What a BED-type domain asks of an antibody: reading substitutions at an interface

The target is a BED-type domain-containing protein, and the sequence shown may be one domain of it. BED-type domains are zinc-finger folds, many of them found in DNA-binding proteins.

Target sequence: MPSTTTSKVSRWDQHGREHVVHVQKAGVQRQLTCDTCGWTRKAQFLPWLKAEEHLAQEHQATVDPSASAT

The binder is an antibody Fv, a heavy variable domain (H:) paired with a light one (L:). Residues are numbered sequentially along each chain, and a residue written without a prefix belongs to the target.

Starting design: VH: EVQLVQSGAEVKKPGESLKISCQAFGYSITDDYLEWIRQMPGQGLEWIGLINPKLGIINYNENFKGQATLSADKSSSTAYLQWSSLKASDTAMYFCARLFTSDDVDAPETYWGQGTMVTVSS VL: DVVMTQTPLSLPVTPGEPASISCTSGQSLLFSDVNSDLHWYLQKPGQSPKLLIYKGSNRYSGVPDRFSGSGSGTDFTLKISRVEAEDVGVYFCSQTEPPPYTFGQGTKLEIK

Structures and outcomes alike are computed here, not measured, so experiments might tell a different story.

In its modelled pose, the starting design covers a target surface that mixes positive charge with greasy and aromatic patches. From the heavy chain, H:Y33 packs on L46, L49 and K50 and H-bonds to E53, as does H:N52. H:L55 packs on E53 and Q57. In CDR-H3, H:F100 and H:P108 pack on F45, while H:D103 forms salt bridges with R41 and K50. From the light chain, L:F31 packs on T5, V23, K25 and R30, L:D37 forms a salt bridge with R30, L:Y54 packs on F45, and L:E97 meets W48. Each mutant below is compared with the template, the best design so far, which at the outset is this one.

Problem: Is the effect of H:N59S (CDR-H2) plus H:D103T (CDR-H3) on predicted affinity positive, negative or null?
Solution: Null, so the template stays. H:N59 only grazes L49, and serine does the same. H:D103 gives up its salt bridges with R41 and K50, and threonine merely brushes both. Nearby, H:D104 gains a salt bridge with R41, and the backbones of H:T101 and H:S102 H-bond to K50 and R41. Perhaps the neighboring acid makes up for the lost charge.

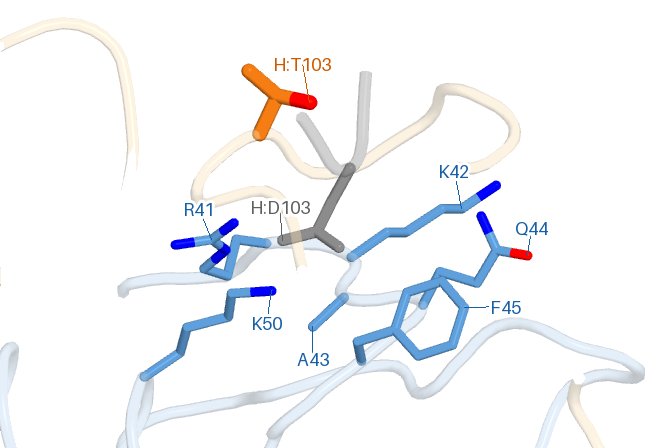
H:D103T, with the old side chain in gray, the new one in orange and target residues in blue, including R41, F45 and K50. The close-ups each come from a single predicted structure, whose polar contacts are dashed; only those that persist from model to model count as bonds in the text.

Problem: Is the mutant with H:N52H (CDR-H2) and H:F100S (CDR-H3) predicted to improve on the template for binding the target?
Solution: No, the model calls it a step backward, and the template stays. H:N52 loses its H-bond to E53, since histidine finds no lasting contact. H:F100 packs on F45 and L46, but serine reaches neither. L:E97 also lets go of W48, while H:I57 gains packing on E52. A likely reason is the lost greasy surface at position 100, though the pair cannot be separated.

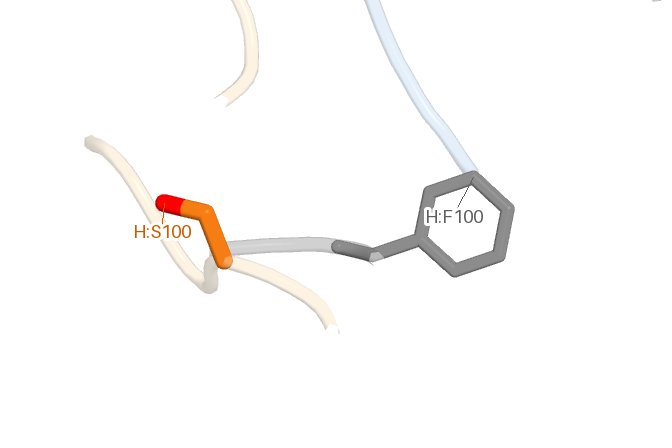
H:F100S, with the old binder laid onto the new pose; no target residue is close enough to be drawn.

Problem: Is the mutant carrying H:F100N and H:V105T, both in CDR-H3, expected to be a poorer binder than the template?
Solution: No, it is expected to be an equivalent binder, and the template is unchanged. Asparagine only grazes F45, and the backbone H-bond from H:V105 to Q44 disappears with threonine. The binder resettles: H:L99 now packs on L46 and H:I57 on E52, while H:N52 loses E53 and L:N35 loses R30. The new packing may offset the losses.

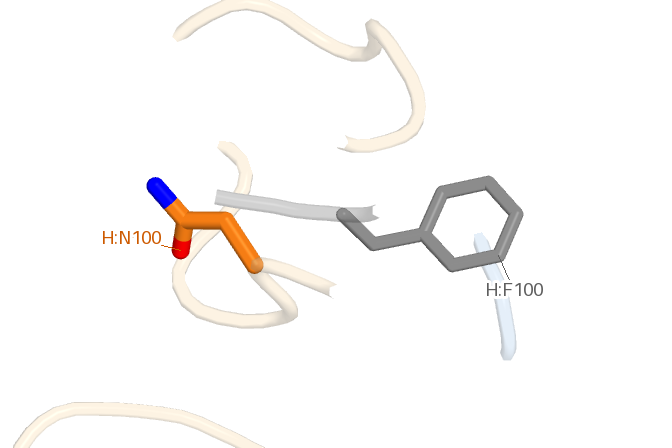
H:F100N, with the old binder laid onto the new pose; no target residue is close enough to be drawn.

Problem: How does predicted binding shift, if at all, with L:L30I (CDR-L1) and L:E97L (CDR-L3)?
Solution: It shifts upward, and this mutant becomes the template. L:L30 touches nothing on the target, before or after. L:E97 both H-bonds to W48 and packs on it; leucine keeps only the packing. The pose moves as well, with H:N59 now packing on L49 and L:F31 on S7. A greasy side chain plausibly suits the aromatic W48, but the gain belongs to the pair.

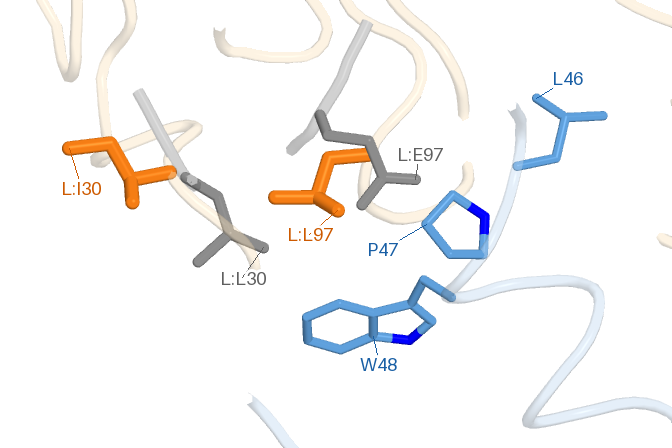
L:E97L and L:L30I, with target residues L46, P47 and W48.

Problem: Is the effect of H:F100Y plus H:P108T, both in CDR-H3, on modelled affinity positive, negative or null?
Solution: Negative, and by a large margin, so the template stays. Yet tyrosine packs on F45 and also on L46, and threonine still packs on F45. Elsewhere, H:N52 loses its H-bond to E53 and H:D103 its salt bridge with R41, while new backbone H-bonds form to Q57, K50 and R41. The losses may contribute, but these contacts do not explain so large a drop.

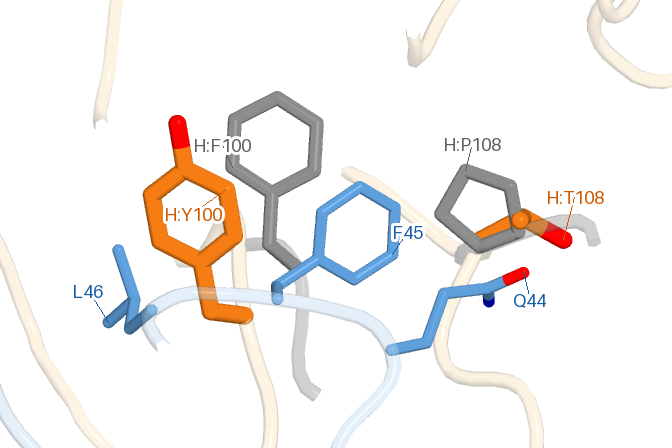
H:F100Y and H:P108T, with target residues Q44, F45 and L46.

Problem: Is the mutant with L:F31Q (CDR-L1) and L:L97E (CDR-L3) a predicted improvement over the template?
Solution: No, it is a predicted step backward, and the template stays. In the template L:F31 packs on S7, V9, V23, P47 and W48, and its backbone H-bonds to R30. Glutamine only skims T5 and T6. Glutamate at 97 still packs on W48, and on P47 too. The pose shifts, and H:Y33 loses K50. A polar side chain probably fills the phenylalanine's greasy site poorly.

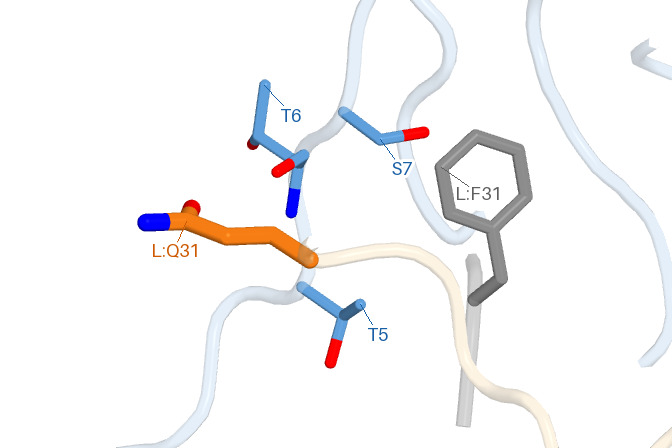
L:F31Q, with the old binder laid onto the new pose and target residues T5, T6 and S7.

Problem: Is the mutant with L:F31Y (CDR-L1) and L:K55N (CDR-L2) predicted to bind the target more poorly than the template?
Solution: Yes, it is predicted to be a poorer binder, and the template stays. Tyrosine keeps S7 and W48 but loses V9, V23, P47 and the backbone H-bond to R30. At 55, the side chain's H-bond moves from the backbone of V28 to that of Q44, and packing on F45 is lost. The added hydroxyl may sit badly among greasy neighbors, though either substitution could be responsible.

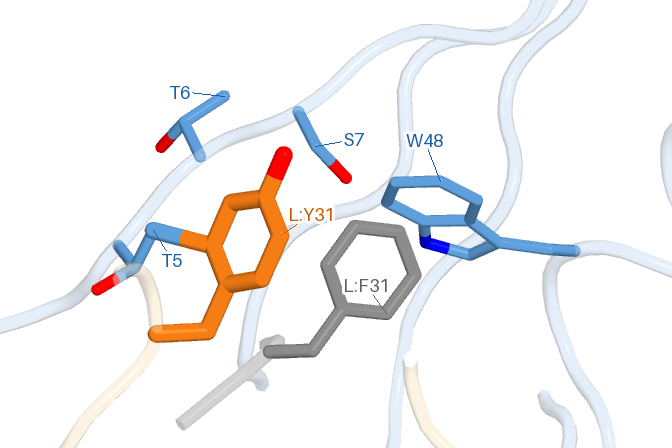
L:F31Y, with the old binder laid onto the new pose and target residues T5, T6, S7 and W48.

Problem: How does computed binding shift, if at all, with L:F31D and L:D37N, both in CDR-L1?
Solution: It shifts sharply downward, leaving the template in place. Aspartate at 31 holds on to none of the phenylalanine's contacts, and asparagine at 37 loses the salt bridge with R30. L:S32 also drops its contacts with S7, V23 and Q24. One substitution removes greasy surface and the other a charge opposite an arginine, so both plausibly hurt.

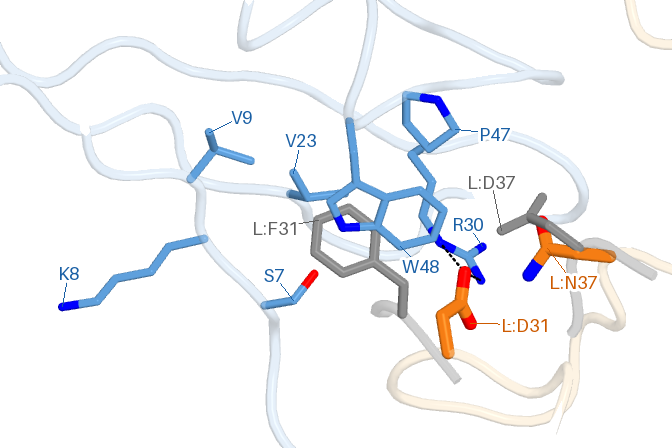
L:F31D and L:D37N, with target residues including S7, V23, R30 and W48.

Problem: Is the effect of H:D103L (CDR-H3) plus L:S32R (CDR-L1) on predicted affinity positive, negative or null?
Solution: Negative, with a large drop, so the template stays. H:D103 forms salt bridges with R41 and K50 and packs on K42 and A43; L:S32 H-bonds to S7 and R30 and packs on V23 and Q24. The model finds no placement for the mutant that it trusts, so new contacts cannot be read. Leucine cannot pair with the positive residues, and arginine brings more positive charge near R30; either may matter.

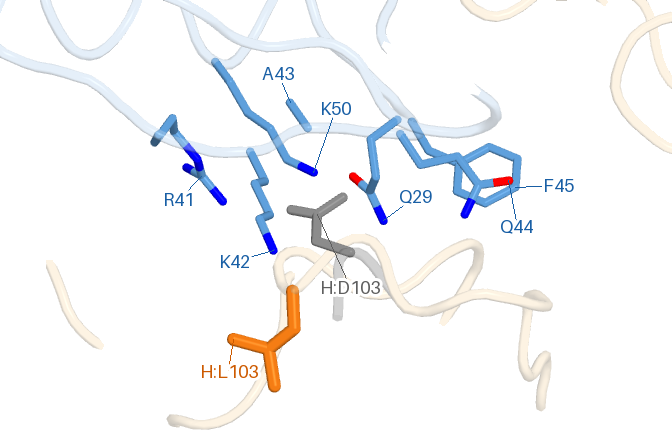
H:D103L, laid onto the earlier design's pose, with target residues including R41, Q44 and K50.

Problem: Is the mutant with H:V105I (CDR-H3) and L:P99L (CDR-L3) an improvement over the template, as modelled?
Solution: No, it is modelled as a step backward, and the template stays. Isoleucine keeps the backbone H-bond to Q44 and adds one to Q29. L:P99 lies lightly against W48, L49 and E52, and leucine against L46 and L49. L:S32, however, loses S7, V23 and Q24. Contacts are both won and lost, and they do not clearly account for the result.

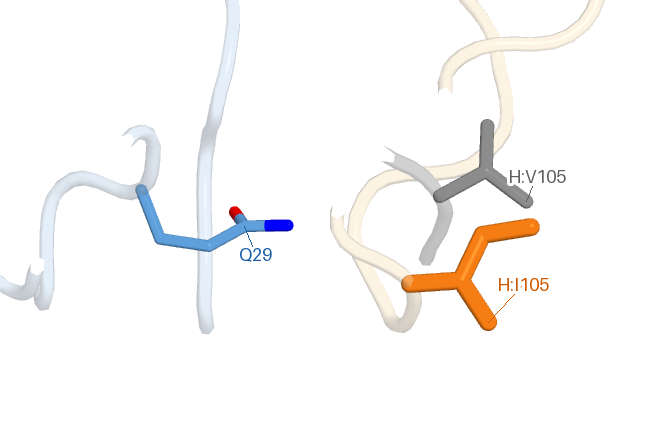
H:V105I, with target residue Q29.

Problem: Is the mutant with L:Y54T (framework) and L:K55V (CDR-L2) expected to be a poorer binder than the template?
Solution: Yes, a far poorer one is expected, and the template stays. Both residues pack on F45, and the side chain of L:K55 H-bonds to the backbone of V28. The mutant has no reliable modelled pose, so what replaces these contacts is unknown. Losing the tyrosine's aromatic surface beside F45 is one plausible cause.

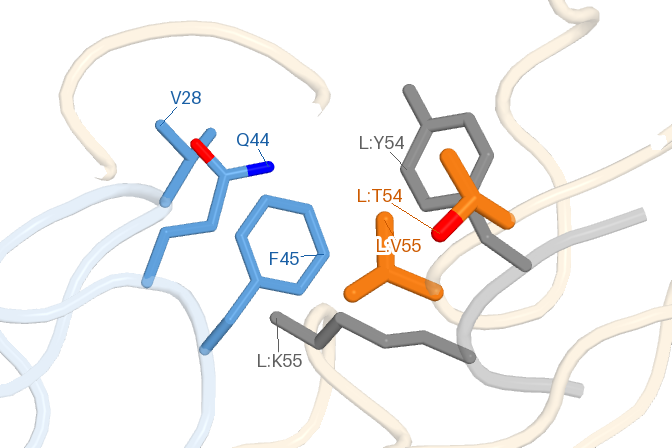
L:K55V and L:Y54T, with target residues V28, Q44 and F45.

Problem: How does predicted binding shift, if at all, with L:S32L and L:D37S, both in CDR-L1?
Solution: It shifts downward by a wide margin, and the template is kept. L:S32 H-bonds to S7 and R30 and packs on V23 and Q24, while L:D37 forms a salt bridge with R30. Again the model cannot place the mutant with confidence. Serine has no charge to offer R30, and leucine may be too bulky at 32, but the two effects are entangled.

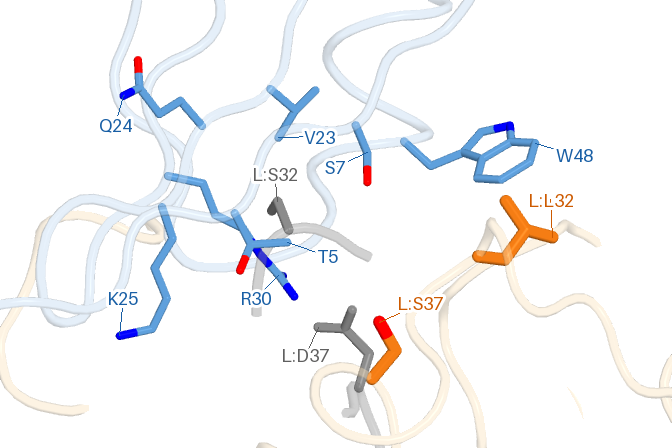
L:S32L and L:D37S, laid onto the earlier design's pose, with target residues including S7, V23 and R30.

Problem: Is the effect of H:F100Y (CDR-H3) plus L:D37N (CDR-L1) on computed affinity positive, negative or null?
Solution: Negative, and strongly so; the template stays. H:F100 packs on F45, and L:D37 forms a salt bridge with R30. No dependable pose emerges for the mutant. Asparagine is close to aspartate in size but uncharged, so the missing charge is a reasonable suspect, with tyrosine's share unknown.

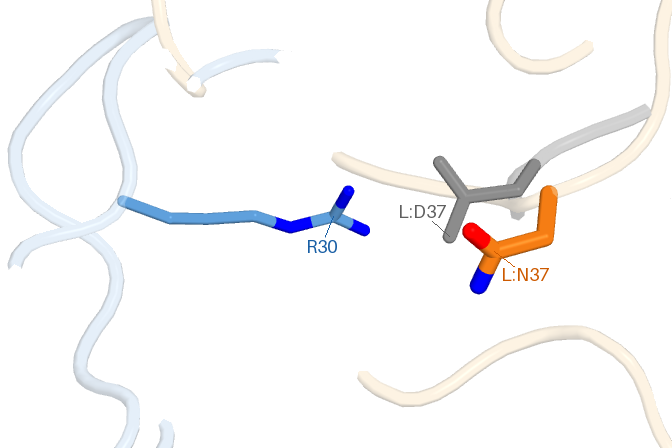
L:D37N, laid onto the earlier design's pose, with target residue R30.

Problem: Is the mutant with H:I57F (CDR-H2) and L:P98K (CDR-L3) predicted to improve on the template?
Solution: Yes, an improvement is predicted, and this mutant becomes the template. H:I57 packs on E53 alone; phenylalanine packs on L49, E52, E53, A56 and Q57. L:P98 packs on W48, and so does lysine. H:N59 gains an H-bond to E52, whereas L:L97 loses its packing on W48. The larger aromatic surface at 57 probably helps, though lysine's part is not isolated.

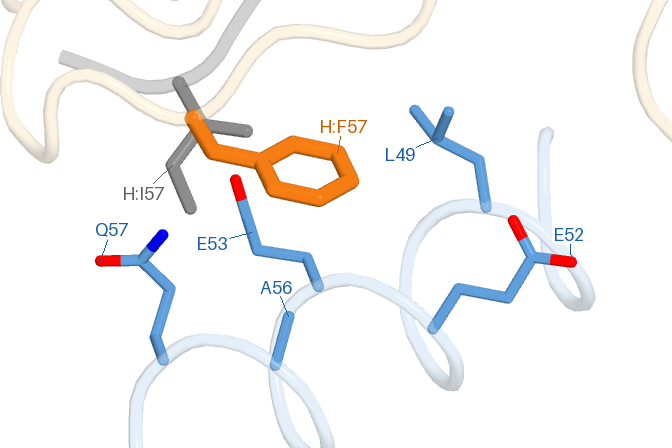
H:I57F, with target residues L49, E52, E53, A56 and Q57.

Problem: Is the mutant with H:P108I (CDR-H3) and L:K55L (CDR-L2) a poorer predicted binder than the template?
Solution: No, it is predicted to be an equivalent binder, and the template stays. Isoleucine and leucine both keep packing on F45. Leucine loses the side-chain H-bond to the backbone of V28, but it also removes a positive charge sitting near R30. Those two effects may roughly cancel.

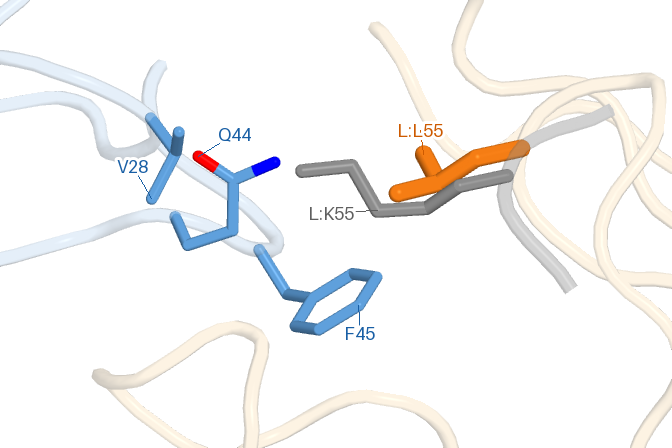
L:K55L, with target residues V28, Q44 and F45.

Problem: How does modelled binding shift, if at all, with L:S32G and L:N35G, both in CDR-L1?
Solution: It shifts upward, and this mutant becomes the template. Glycine at 32 gives up the side chain's H-bond to the backbone of V23 and its packing on V23 and Q24. It keeps the backbone H-bond to S7 and adds a backbone-to-backbone one with K25. Position 35 has no lasting contact either way. L:F31 also gains a backbone H-bond to R30. A smaller residue may let the loop settle closer, though the pair shares the credit.

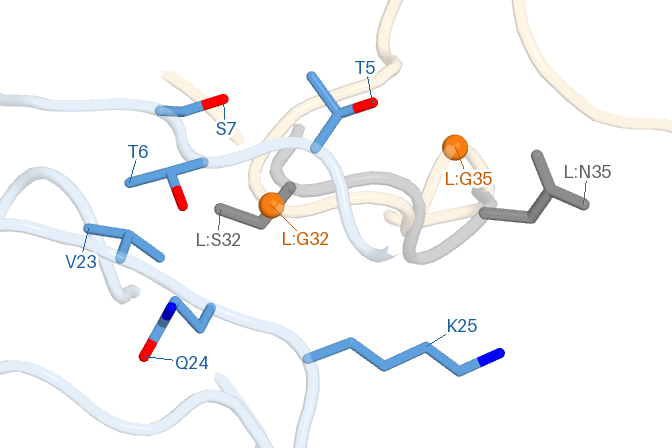
L:S32G and L:N35G, with target residues including S7, V23 and K25.

Problem: Is the effect of H:D106E (CDR-H3) plus L:L29S (CDR-L1) on predicted affinity positive, negative or null?
Solution: Negative, so the template stays. The backbone H-bond from H:D106 to Q44 weakens to a light touch with glutamate. H:V105 picks up such a bond to Q44, but H:D104 loses its own, and H:D103 loses Q29 and K42. L:L29 has no lasting contact before or after. The longer glutamate may disturb the loop, but this is uncertain.

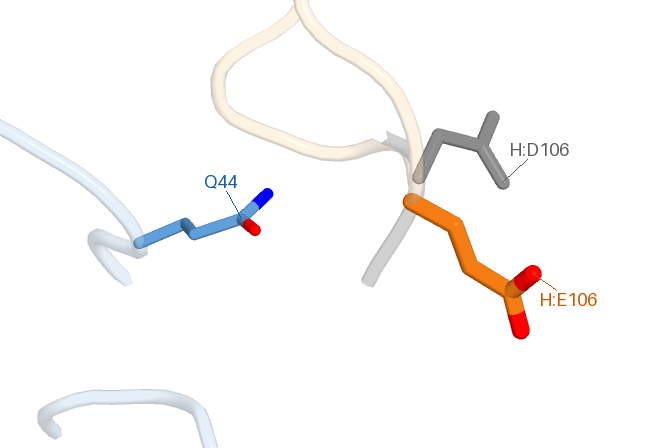
H:D106E, with target residue Q44.

Problem: Is the mutant with L:L29S and L:D37N, both in CDR-L1, predicted to be better than the template?
Solution: No, the prediction is a step backward, and the template stays. Asparagine loses the salt bridge with R30 and only brushes Q44 through P47. L:D33 gains a salt bridge with K25, and H:F100 gains L46, while H:D103 loses Q29 and K42. The new salt bridge apparently does not make up for the lost one, though L:L29S may also contribute.

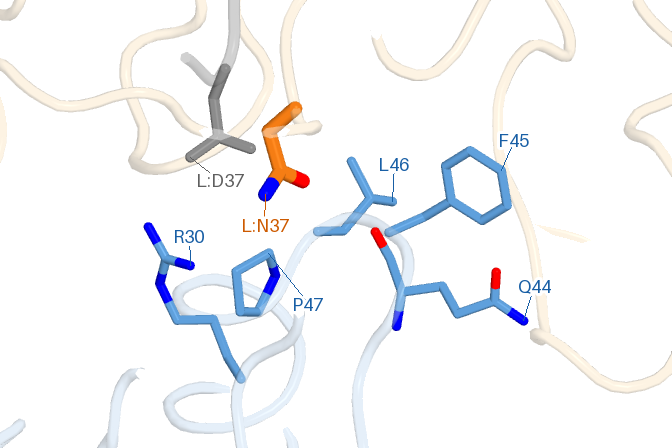
L:D37N, with target residues including R30, F45 and P47.

The overall best is therefore the mutant with L:S32G and L:N35G, which also carries L:L30I, L:E97L, H:I57F and L:P98K. It is predicted to bind far better than the starting design.

Final design: VH: EVQLVQSGAEVKKPGESLKISCQAFGYSITDDYLEWIRQMPGQGLEWIGLINPKLGFINYNENFKGQATLSADKSSSTAYLQWSSLKASDTAMYFCARLFTSDDVDAPETYWGQGTMVTVSS VL: DVVMTQTPLSLPVTPGEPASISCTSGQSLIFGDVGSDLHWYLQKPGQSPKLLIYKGSNRYSGVPDRFSGSGSGTDFTLKISRVEAEDVGVYFCSQTLKPPYTFGQGTKLEIK

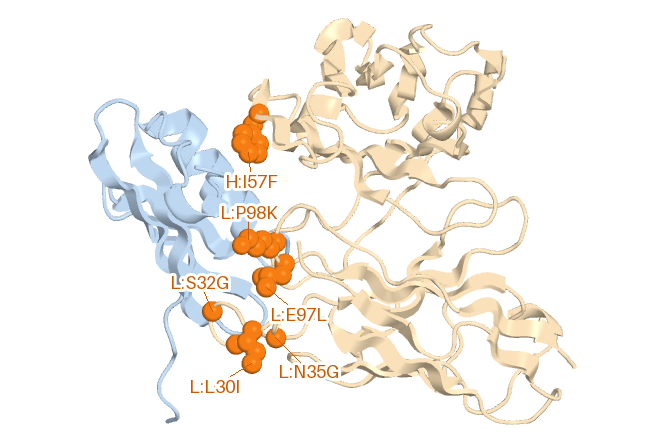
The whole final complex, target in pale blue and binder in pale orange, with the side chains that differ from the start as orange spheres.

What does this target want from a binder, as far as the predictions go? They favor negative charge facing its positive residues. L:D37 is the clearest case: every mutant that replaces it, with asparagine or serine, loses ground, always alongside a second substitution. H:D103 pairs with R41 and K50; threonine is tolerated when H:D104 takes over R41, while leucine appears in a mutant that fares far worse.

They also favor greasy or aromatic surface. L:F31 serves S7, V23, P47 and W48, and glutamine, tyrosine and aspartate there all come with losses. Phenylalanine at H:57 covers L49 and A56 in a mutant that gains. Around F45, L:Y54 looks worth keeping, L:55 accepts leucine and H:108 accepts isoleucine. H:F100 is less clear: asparagine passes, while both tyrosine mutants fall far behind. At L:97, leucine arrives with a gain and the return to glutamate with a loss, but never alone.

At L:32, small looks best: glycine comes with a gain, arginine and leucine with large losses, each in a pair. H:Y33 and H:L55 contact the helix that includes L49 and E53 but are never varied, so keeping them is simply prudent. What the predictions advise against is stripping the acid from L:37, putting polar or charged groups at L:31, and crowding L:32.